The antibody Fv in this example covered a mixed surface on a Neisseria glycosyltransferase family 2 protein: the end of a helix, the glycine-rich loop after it, and neighbouring strands bearing both hydrophobic and charged side chains. Every structure and every effect on binding described here was computed, and none was measured.

Target sequence: MQPLVSVLICAYNVEKYFAQSLAAVVNQTWRNLDILIVDDGSTDGTLAIARRFQEQDSRIRILAQPRNSGLIPSLNIGLDALAKSGGGEYIARTDADDIAAPD

Starting Fv: VH: EVQLVESGGGVVQPGGSLRLSCVASGFTFSDYSMNWVRQAPGKGLEWVAFVHRRLNIKYYAESVRGRFTISRDDSKNTVFLQMDSLRPEDTAIYYCAKGQRHRHNGRLTVTLDHWGQGTLVTVSS VL: QSALTQPASVSGSPGQSITISCTGTTSDIGDDVEYSWYQQHPGKAPKAIIFDASQRPSGISNRFSGSKFGNTASLTISGLQAEDEADYYCAAFSLTVVALFGGGTKVTVL

Computed backbone of the complex, before any changes:
């Protein structure tokens, strides 16, 4: 039985790498995930990529900000959202342009 | 078998204080976020305060921020609401409610699945 | 004034179906919104009857059903019975809102 892990991803204008980064998270061997994407007011295709993945994986939740506010405000917004919405016992932070190990 | 029993309501003058308690049983208390929800006489439901499961994270309705403090003691299966600087508009039945997580088709949701009977707070002279 | 709009009252005859609407806006309730419904008989605590827009908790009659379309959630009570006479509240939960209740709907069984 895998405990629930919430994966917090803050994204801003990372359309070039985001699909690869997000696919790595979706394909983790740890299957019991809650994947929260905070889009920090992206102006490129970043948000569209997130929504496309969400259509195929209901573990993905998206919080889209109207304007860029920076990484630390985005992290705080994400942590608040996890607290309000039943996020898991463990929170793993991953960068939107990083490729996570498969486990 | 889940039970939530509120207590501590009463009549106080404006500016007074009360402390409400809610004793829980029938579930692993530390696994659940807890809420206070109030209902003024003849009115609808209003969410008041939230305390996170296991972490010291709290949220308040704007109408009570700075005057009310939610807290919990997991060793006693009890959630509290300290109400200070009470006003006539705080007159209500106060319910304790359990925040239930659900996973359906991989999606997380949260509801208030169990409620106590409520305790009446009356603020008047 | 509630950010979730419900009709003040709905009535029906025994055996009929009634529907209660609950409408919000994205600006008031945010994205990724979950709707739930609560029944409250006079003098009693609210009871959850629908979560995740359409799911019933254990012990809730299948006469209660829910749906969602856009920013509107609907509660339908089929086979209306005298015991269904109560107040019904929708509530919204989201990534930004802990709990936001509608103003409530009084259901009268004629």
């Amino acid at each position: 039985m895998q405990p629930l892990v919430s994966v917090l991803i803050c994204a801003y204008n990372v359309e070039k790498y985001f699909a690869q980064s997000l696919a790595a998270v979706v394909n983790q061997t740890w299957r019991n995930l809650d994947i929260l994407i905070v889009d920090d007011g992206s102006t490129d295709g970043t948000l569209a990529i997130a929504r496309r993945f969400q259509e195929q994986d209901s573990r993905i939740r998206i919080l889209a900000q109207p304007r860029n506010s920076g990484l630390i405000p985005s992290l705080n917004i994400g942590l608040d959202a996890l607290a309000k919405s039943g996020g898991g016992e463990y929170i793993a932070r991953t960068d939107a342009d990083d490729i996570a190990a498969p486990d | 078998e889940v039970q939530l029993v509120e207590s501590g309501g009463g009549v106080v003058q404006p500016g007074g204080s009360l402390r409400l308690s809610c004793v829980a049983s029938g579930f692993t208390f530390s696994d659940y976020s807890m809420n206070w929800v109030r209902q003024a006489p003849g009115k609808g439901l209003e969410w008041v305060a939230f305390v996170h499961r296991r972490l010291n994270i709290k949220y308040y309705a704007e109408s009570v921020r700075g005057r009310f403090t939610i807290s919990r003691d997991d060793s006693k299966n009890t959630v509290f609401l300290q109400m200070d600087s009470l006003r006539p508009e705080d007159t209500a039945i106060y319910y304790c409610a359990k925040g239930q997580r659900h996973r359906h088709n991989g999606r997380l949701t949260v509801t208030l699945d169990h409620w106590g009977q409520g305790t009446l707070v009356t603020v008047s002279s | 004034q509630s950010a979730l709009t419900q009709p003040a009252s709905v009535s029906g005859s025994p055996g009929q179906s009634i529907t209660i609407s609950c409408t919000g806006t994205t600006s008031d309730i945010g994205d990724d919104v979950e709707y739930s419904w609560y029944q409250q008989h006079p003098g009693k605590a609210p009871k959850a009857i629908i979560f995740d827009a359409s799911q019933r908790p254990s012990g809730i009659s299948n006469r209660f059903s829910g749906s969602k379309f856009g920013n509107t959630a609907s509660l339908t009570i089929s086979g209306l019975q005298a015991e269904d006479e109560a107040d019904y509240y929708c509530a919204a939960f989201s990534l930004t809102v802990v709990a936001l209740f509608g103003g409530g709907t009084k259901v009268t069984v004629l």

Numbering runs sequentially along each chain, without an antibody numbering scheme. In the starting model, heavy-chain CDR-H2 lay against target Asp80, Ala83 and Lys84 and reached along the loop to Glu89. CDR-H3 stretched from that loop to target Leu4, Asp34 and Ser58, while light-chain CDR-L3 sat between the strands and the helix. Each mutant was built from, and compared with, the parent sequence, meaning the best design up to that point.

The first mutant combined heavy-chain p.Phe50Leu/p.Leu108Phe with light-chain p.Leu95Ile. Heavy-chain Phe50 had grazed target Ala83 and Lys84, heavy-chain Leu108 had rested on target Leu4 and Asp34, and light-chain Leu95 had nestled among target Leu36, Arg61, Leu63 and Ala81. It scored far below the parent sequence, and no reliable binding pose emerged. Reshaping two packed leucines may have spoiled the fit, although the three mutations could not be separated.

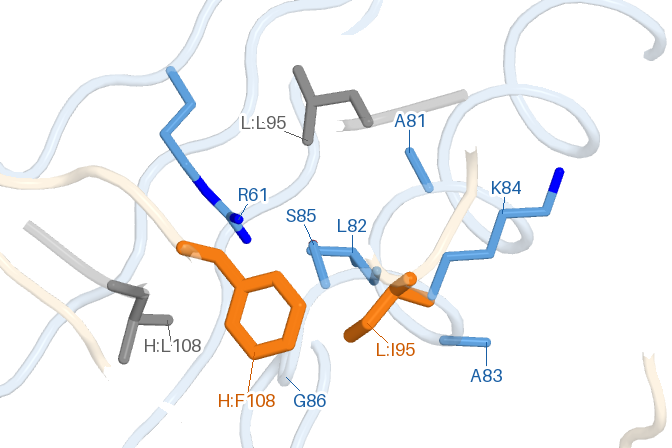
Light-chain p.Leu95Ile and heavy-chain p.Leu108Phe are overlaid on the parent's pose near target Arg61 and Ala81 to Gly86, with old side chains gray, new ones orange and target residues blue. Dashes in these pictures mark polar contacts in a single prediction; a bond that most other predictions lack is treated as absent in the text.

Heavy-chain p.Leu108Asn was paired with light-chain p.Ser94Ala. The leucine had lain against target Leu4 and Asp34, and the serine had only brushed target Ser85. The pair was predicted to weaken binding greatly, and the complex could not be modelled with confidence. Asparagine is close to leucine in size but polar, so lost hydrophobic contact was a plausible cause, with the serine's share unknown.

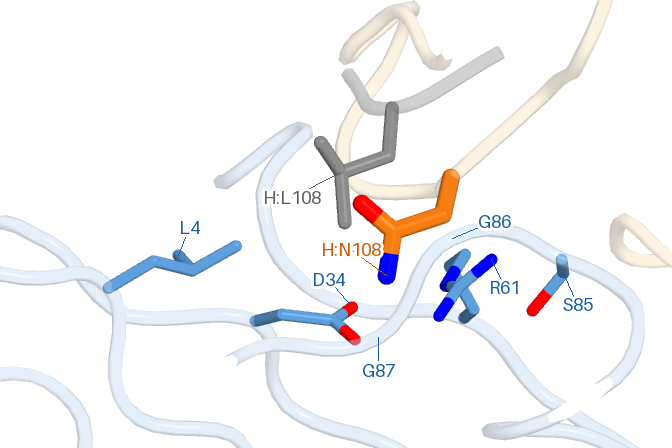
Heavy-chain p.Leu108Asn is overlaid on the parent's pose beside target Leu4, Asp34 and Ser85 to Gly87.

Light-chain p.Pro57Leu changed a CDR-L2 residue that had no steady contact with the target. The mutant scored about level with the parent sequence and was not kept. Leucine made no lasting contact either, as suited a position away from the interface.

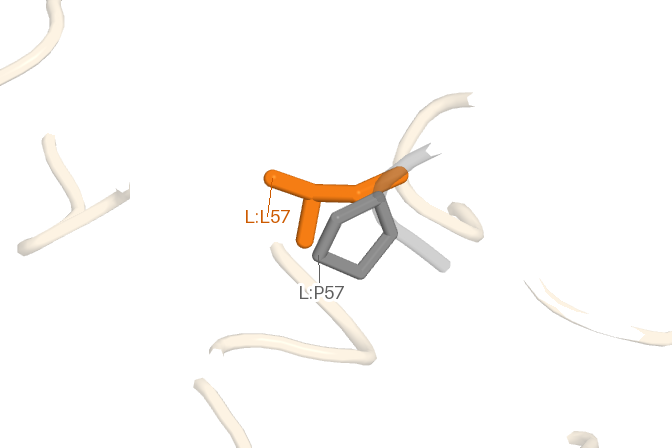
Light-chain p.Pro57Leu is shown with no target residue near enough to draw.

Heavy-chain p.Gly99Gln/p.Asn105Asp altered CDR-H3, where the glycine had lacked a stable target contact and the asparagine had made a backbone hydrogen bond to target Ser58. This mutant was predicted to strengthen binding and became the parent sequence. Heavy-chain Gln99 now hydrogen-bonded to the backbone of target Lys84, while the aspartate preserved the existing bond. Helix ends often expose carbonyls that an amide can satisfy, which offered a reasonable explanation, but neither mutation was tested alone.

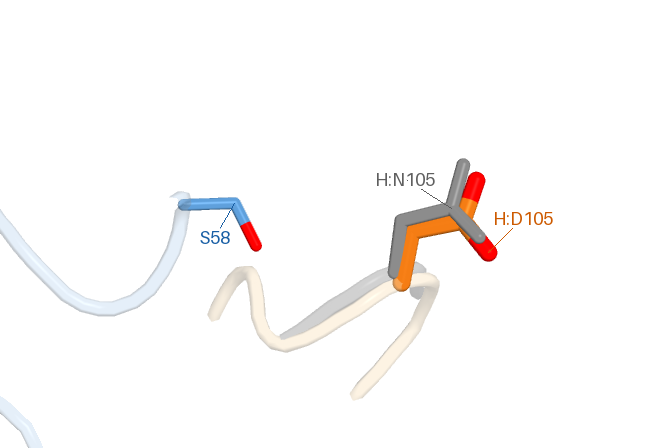
Heavy-chain p.Asn105Asp is shown next to target Ser58.

Next came heavy-chain p.Arg107Asn with light-chain p.Asp31Ile. The arginine had skimmed target Ser58, and the aspartate had lightly touched target Ile62 and Ala64. The result fell far below the parent sequence. The asparagine kept its faint contact, the isoleucine had no steady one, and heavy-chain Phe50 settled against target Ala83. These small shifts did not explain so large a drop.

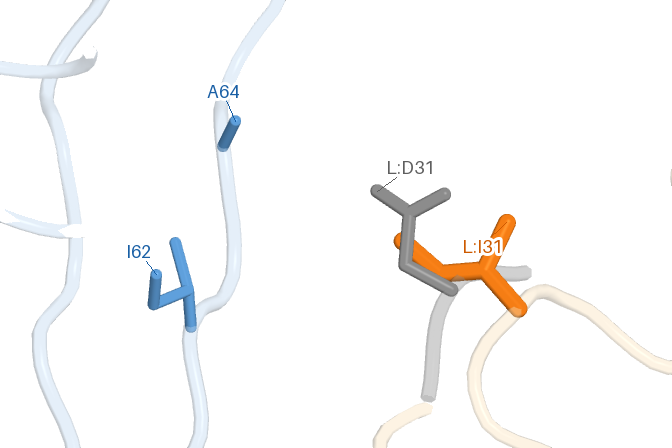
Light-chain p.Asp31Ile is shown with target Ile62 and Ala64.

Heavy-chain p.Leu108Phe was then tried alone, replacing a leucine that in this parent touched target Leu4, Asp34 and Gly87. It was predicted to weaken binding sharply and gave no dependable pose. The ring was probably too bulky for the space. Together with the earlier asparagine mutant, this suggested a site that needed leucine's shape as well as its hydrophobicity.

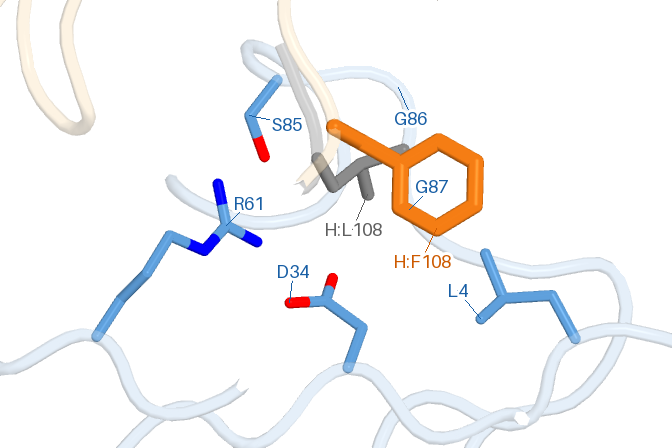
Heavy-chain p.Leu108Phe is shown among target Leu4, Asp34, Arg61 and Gly87.

Heavy-chain p.Val110His and light-chain p.Thr96Asn changed two residues at the helix end. The valine had pressed against target Ser85, and the threonine had formed a backbone hydrogen bond with target Lys84. The mutant scored far below the parent sequence and could not be placed reliably. Both old residues were compact and beta-branched, so their replacements may have crowded the helix or altered the loops' shape.

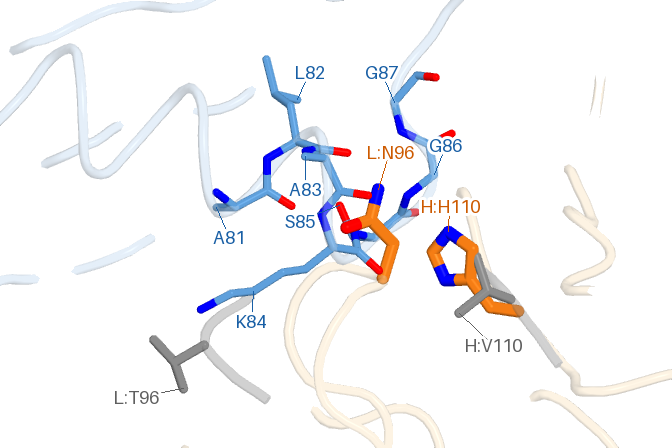
Light-chain p.Thr96Asn and heavy-chain p.Val110His are overlaid on the parent's pose along target Ala81 to Gly87.

Another mutant joined heavy-chain p.Arg53Asn/p.Arg107Tyr to light-chain p.Leu95Lys. Heavy-chain Arg53 had hydrogen-bonded to the backbone of target Gly87 and Gly88, heavy-chain Arg107 had grazed target Ser58, and the leucine had contacted target Leu36, Arg61, Leu63 and Ala81. Predicted binding was much weaker, with no trustworthy pose. Lysine would bring a positive charge into a largely hydrophobic patch beside an arginine, and asparagine might not reach the glycine loop. Either could have contributed.

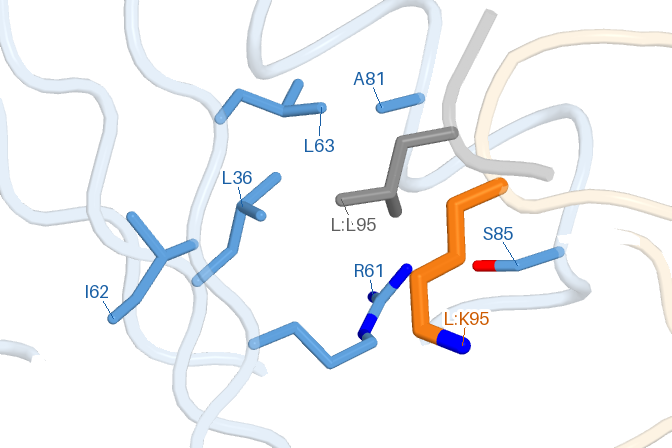
Light-chain p.Leu95Lys is shown with target Leu36, Arg61, Leu63 and Ala81.

Light-chain p.Leu95Phe changed only that leucine, in its seat among target Leu36, Arg61, Leu63 and Ala81. It scored below the parent sequence. Phenylalanine touched the same residues, so the patch apparently accepted a larger hydrophobic group, but a flat, rigid ring may have matched its contours less well.

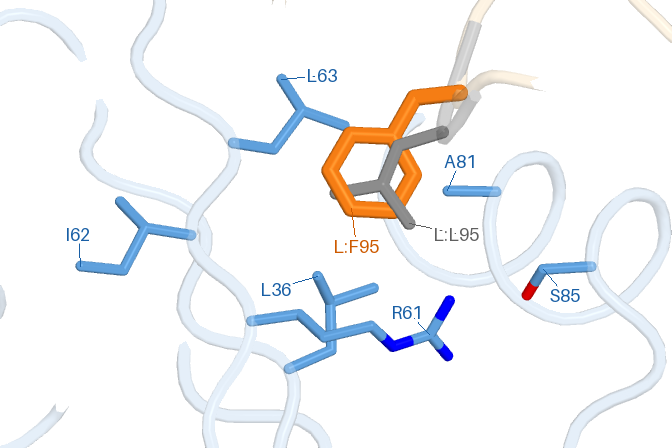
Light-chain p.Leu95Phe is shown against target Leu36, Arg61, Leu63 and Ala81.

Light-chain p.Glu34Arg reversed the charge of a CDR-L1 residue with no persistent target contact. It was predicted to strengthen binding greatly and was carried forward. The arginine just reached target Arg61, and heavy-chain Arg101 gained packing against target Leu4. A glancing approach between two arginines hardly explained the gain. The effect may have been indirect, perhaps through the positioning of nearby antibody loops.

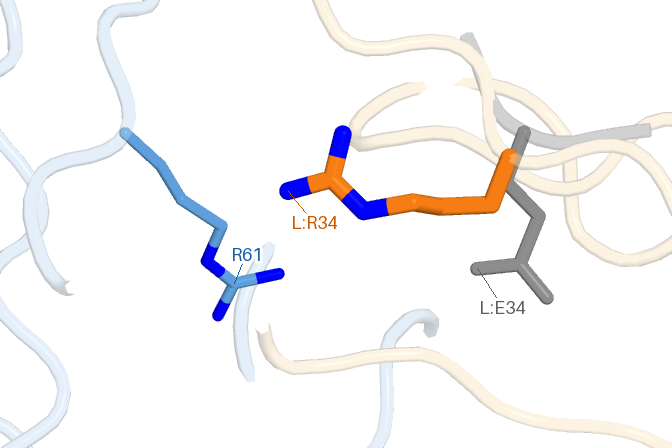
Light-chain p.Glu34Arg is shown near target Arg61.

Light-chain p.Pro57Leu was tried again in this new background, where the proline still had no regular partner on the target. Predicted binding was essentially unchanged, and the parent sequence stayed as it was. Once more, leucine found nothing to hold.

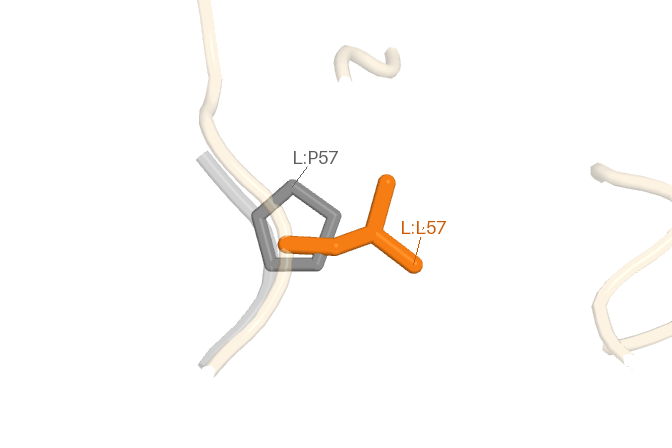
Light-chain p.Pro57Leu is shown without any target residue in drawing range.

Light-chain p.Arg34Leu replaced the arginine that had brushed target Arg61. This mutant scored below the parent sequence, and the leucine made no steady target contact. Since arginine outscored both an acidic and a neutral residue, its charge or length probably contributed something beyond the removal of glutamate.

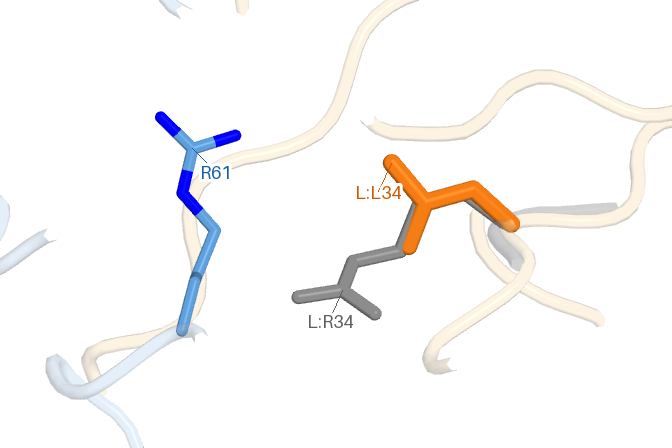
Light-chain p.Arg34Leu is shown near target Arg61.

Heavy-chain p.Leu55Arg/p.Lys58Gln/p.Asp113Leu changed two CDR-H2 residues and one in CDR-H3, none of which had consistently touched the target. The mutant scored above the parent sequence and replaced it. Heavy-chain Arg55 made a slight contact with target Ile91, while the other two positions still had no steady partner. The contacts did not account for the improvement, and no single mutation could be credited.

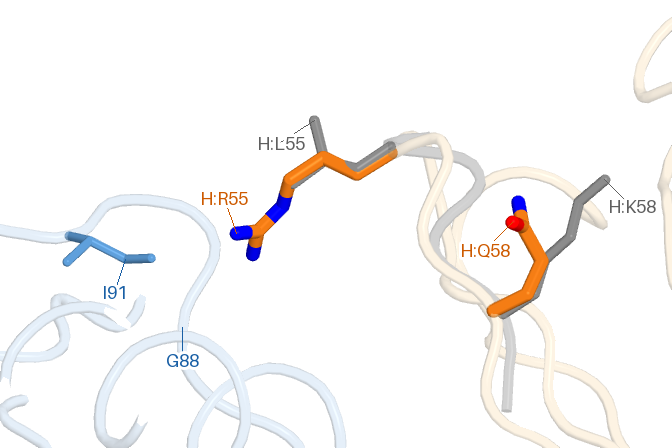
Heavy-chain p.Leu55Arg/p.Lys58Gln is shown with target Gly88 and Ile91.

Heavy-chain p.Tyr59Trp was combined with light-chain p.Asp31Tyr. The original tyrosine had hydrogen-bonded to target Asp80 and lain across Asp80, Ala83 and Lys84, while the aspartate had skimmed target Ile62, Leu63 and Ala64. The pair was predicted to weaken binding. Tryptophan kept the packing but lost the hydrogen bond, light-chain Tyr31 grazed only target Ile62, and light-chain Arg34 came close to the like charge of target Arg61. The missing bond and the repulsion were both possible causes.

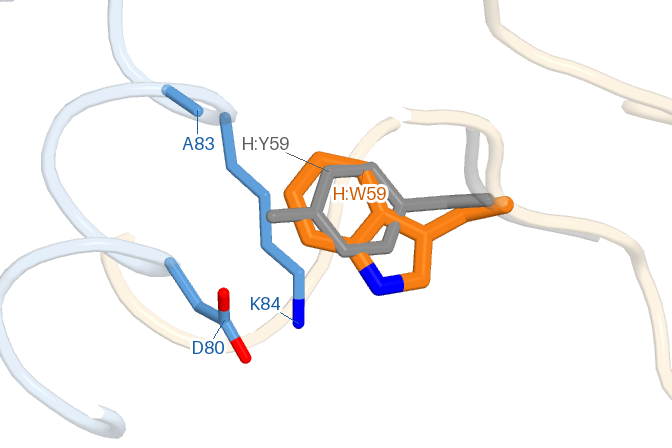
Heavy-chain p.Tyr59Trp is shown against target Asp80, Ala83 and Lys84.

Heavy-chain p.Phe50Ile/p.Tyr59Ala came with light-chain p.Asp32Ser. The phenylalanine had brushed target Ala83 and Lys84, and the tyrosine had covered both while bonding to target Asp80. The aspartate had leaned on target Arg61 and hydrogen-bonded to target Gln54 and the Ile62 backbone. The mutant scored far below the parent sequence, and its pose was uncertain. Shortening all three side chains probably removed support from both antibody chains at once.

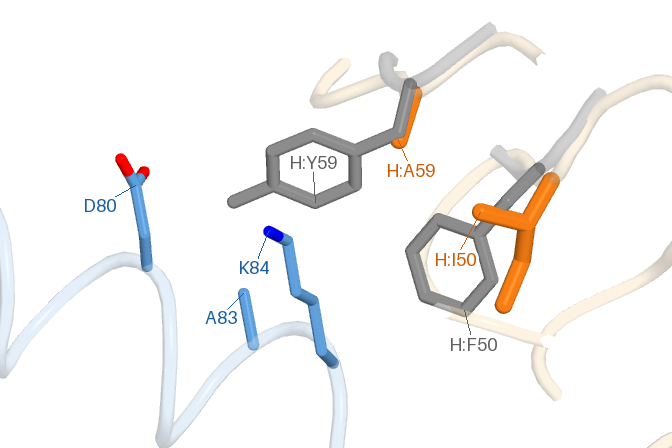
Heavy-chain p.Phe50Ile/p.Tyr59Ala is overlaid on the parent's pose beside target Asp80, Ala83 and Lys84.

Heavy-chain p.Tyr59Leu changed only the tyrosine, with its hydrogen bond to target Asp80 and its packing along the helix. It was predicted to weaken binding severely. Leucine touched only target Lys84. Elsewhere, heavy-chain Arg53 and Gln99 lost their bonds to the backbone of target Gly88 and Lys84, respectively, and heavy-chain Val110 came away from target Ser85. The tyrosine therefore seemed to help seat the surrounding interface.

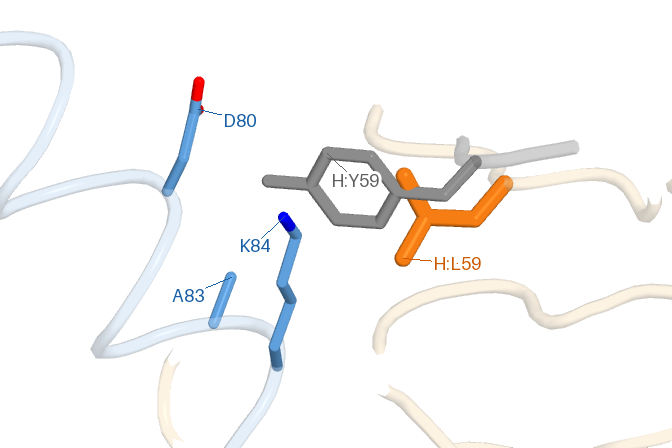
Heavy-chain p.Tyr59Leu is shown with target Asp80, Ala83 and Lys84.

Heavy-chain p.Tyr59Arg put a positive charge where the tyrosine had met target Asp80, Ala83 and Lys84. It scored far below the parent sequence. Arginine formed a salt bridge with target Asp80 and lay against Lys84, but no longer covered Ala83. Heavy-chain Arg101 also lost its packing with target Leu4 and its bond to the target Gly86 backbone. A charge pair apparently could not replace a ring that both covered the helix and donated a hydrogen bond.

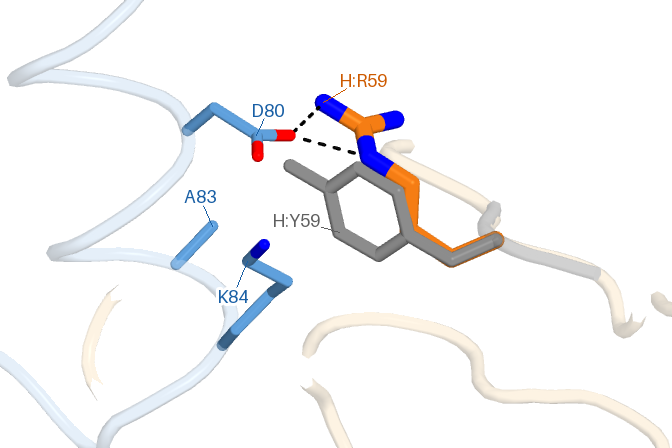
Heavy-chain p.Tyr59Arg is shown beside target Asp80, Ala83 and Lys84.

The best design overall carried heavy-chain p.Leu55Arg/p.Lys58Gln/p.Gly99Gln/p.Asn105Asp/p.Asp113Leu and light-chain p.Glu34Arg. It scored far above the starting Fv, and its interface was modelled with confidence.

Final Fv: VH: EVQLVESGGGVVQPGGSLRLSCVASGFTFSDYSMNWVRQAPGKGLEWVAFVHRRRNIQYYAESVRGRFTISRDDSKNTVFLQMDSLRPEDTAIYYCAKQQRHRHDGRLTVTLLHWGQGTLVTVSS VL: QSALTQPASVSGSPGQSITISCTGTTSDIGDDVRYSWYQQHPGKAPKAIIFDASQRPSGISNRFSGSKFGNTASLTISGLQAEDEADYYCAAFSLTVVALFGGGTKVTVL

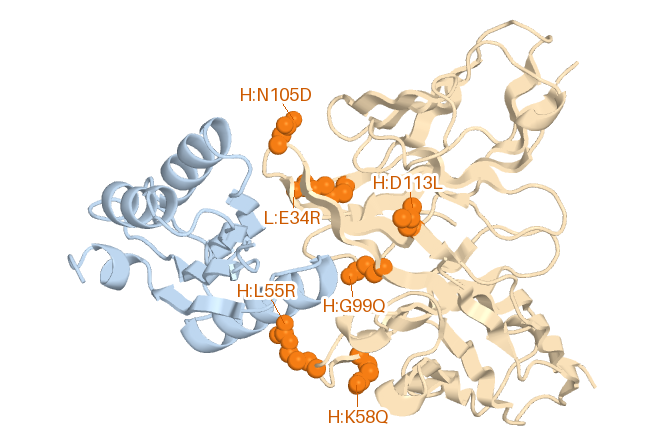
The whole final complex is shown with the target pale blue, the binder pale orange and side chains that differ from the start as orange spheres.

Against this target, the predictions favored a close fit around the helix end. Heavy-chain Tyr59 supplied a ring across target Ala83 and Lys84 and a hydroxyl for Asp80. Leucine was the preferred residue among those tried at heavy-chain 108, against target Leu4 and Asp34, and at light-chain 95, among target Leu36, Arg61, Leu63 and Ala81. Compact heavy-chain Val110 and light-chain Thr96 also looked worth keeping, though they were only changed together.

Around that core, the best model used long hydrogen-bond donors to reach exposed target backbone: heavy-chain Arg53 and Arg101 at the glycine loop, heavy-chain Gln99 at target Lys84, and heavy-chain Arg103 at target Leu33. Light-chain Asp32 added bonds to target Gln54 and Ile62. Arginine was favored at light-chain 34, for reasons the contacts left unclear, and every improved mutant included a position that had previously lacked steady target contact. The predictions thus favored exploring such positions while avoiding aromatic or polar replacements for the two packed leucines, and any substitute for the tyrosine that gave up its ring or its hydrogen bond.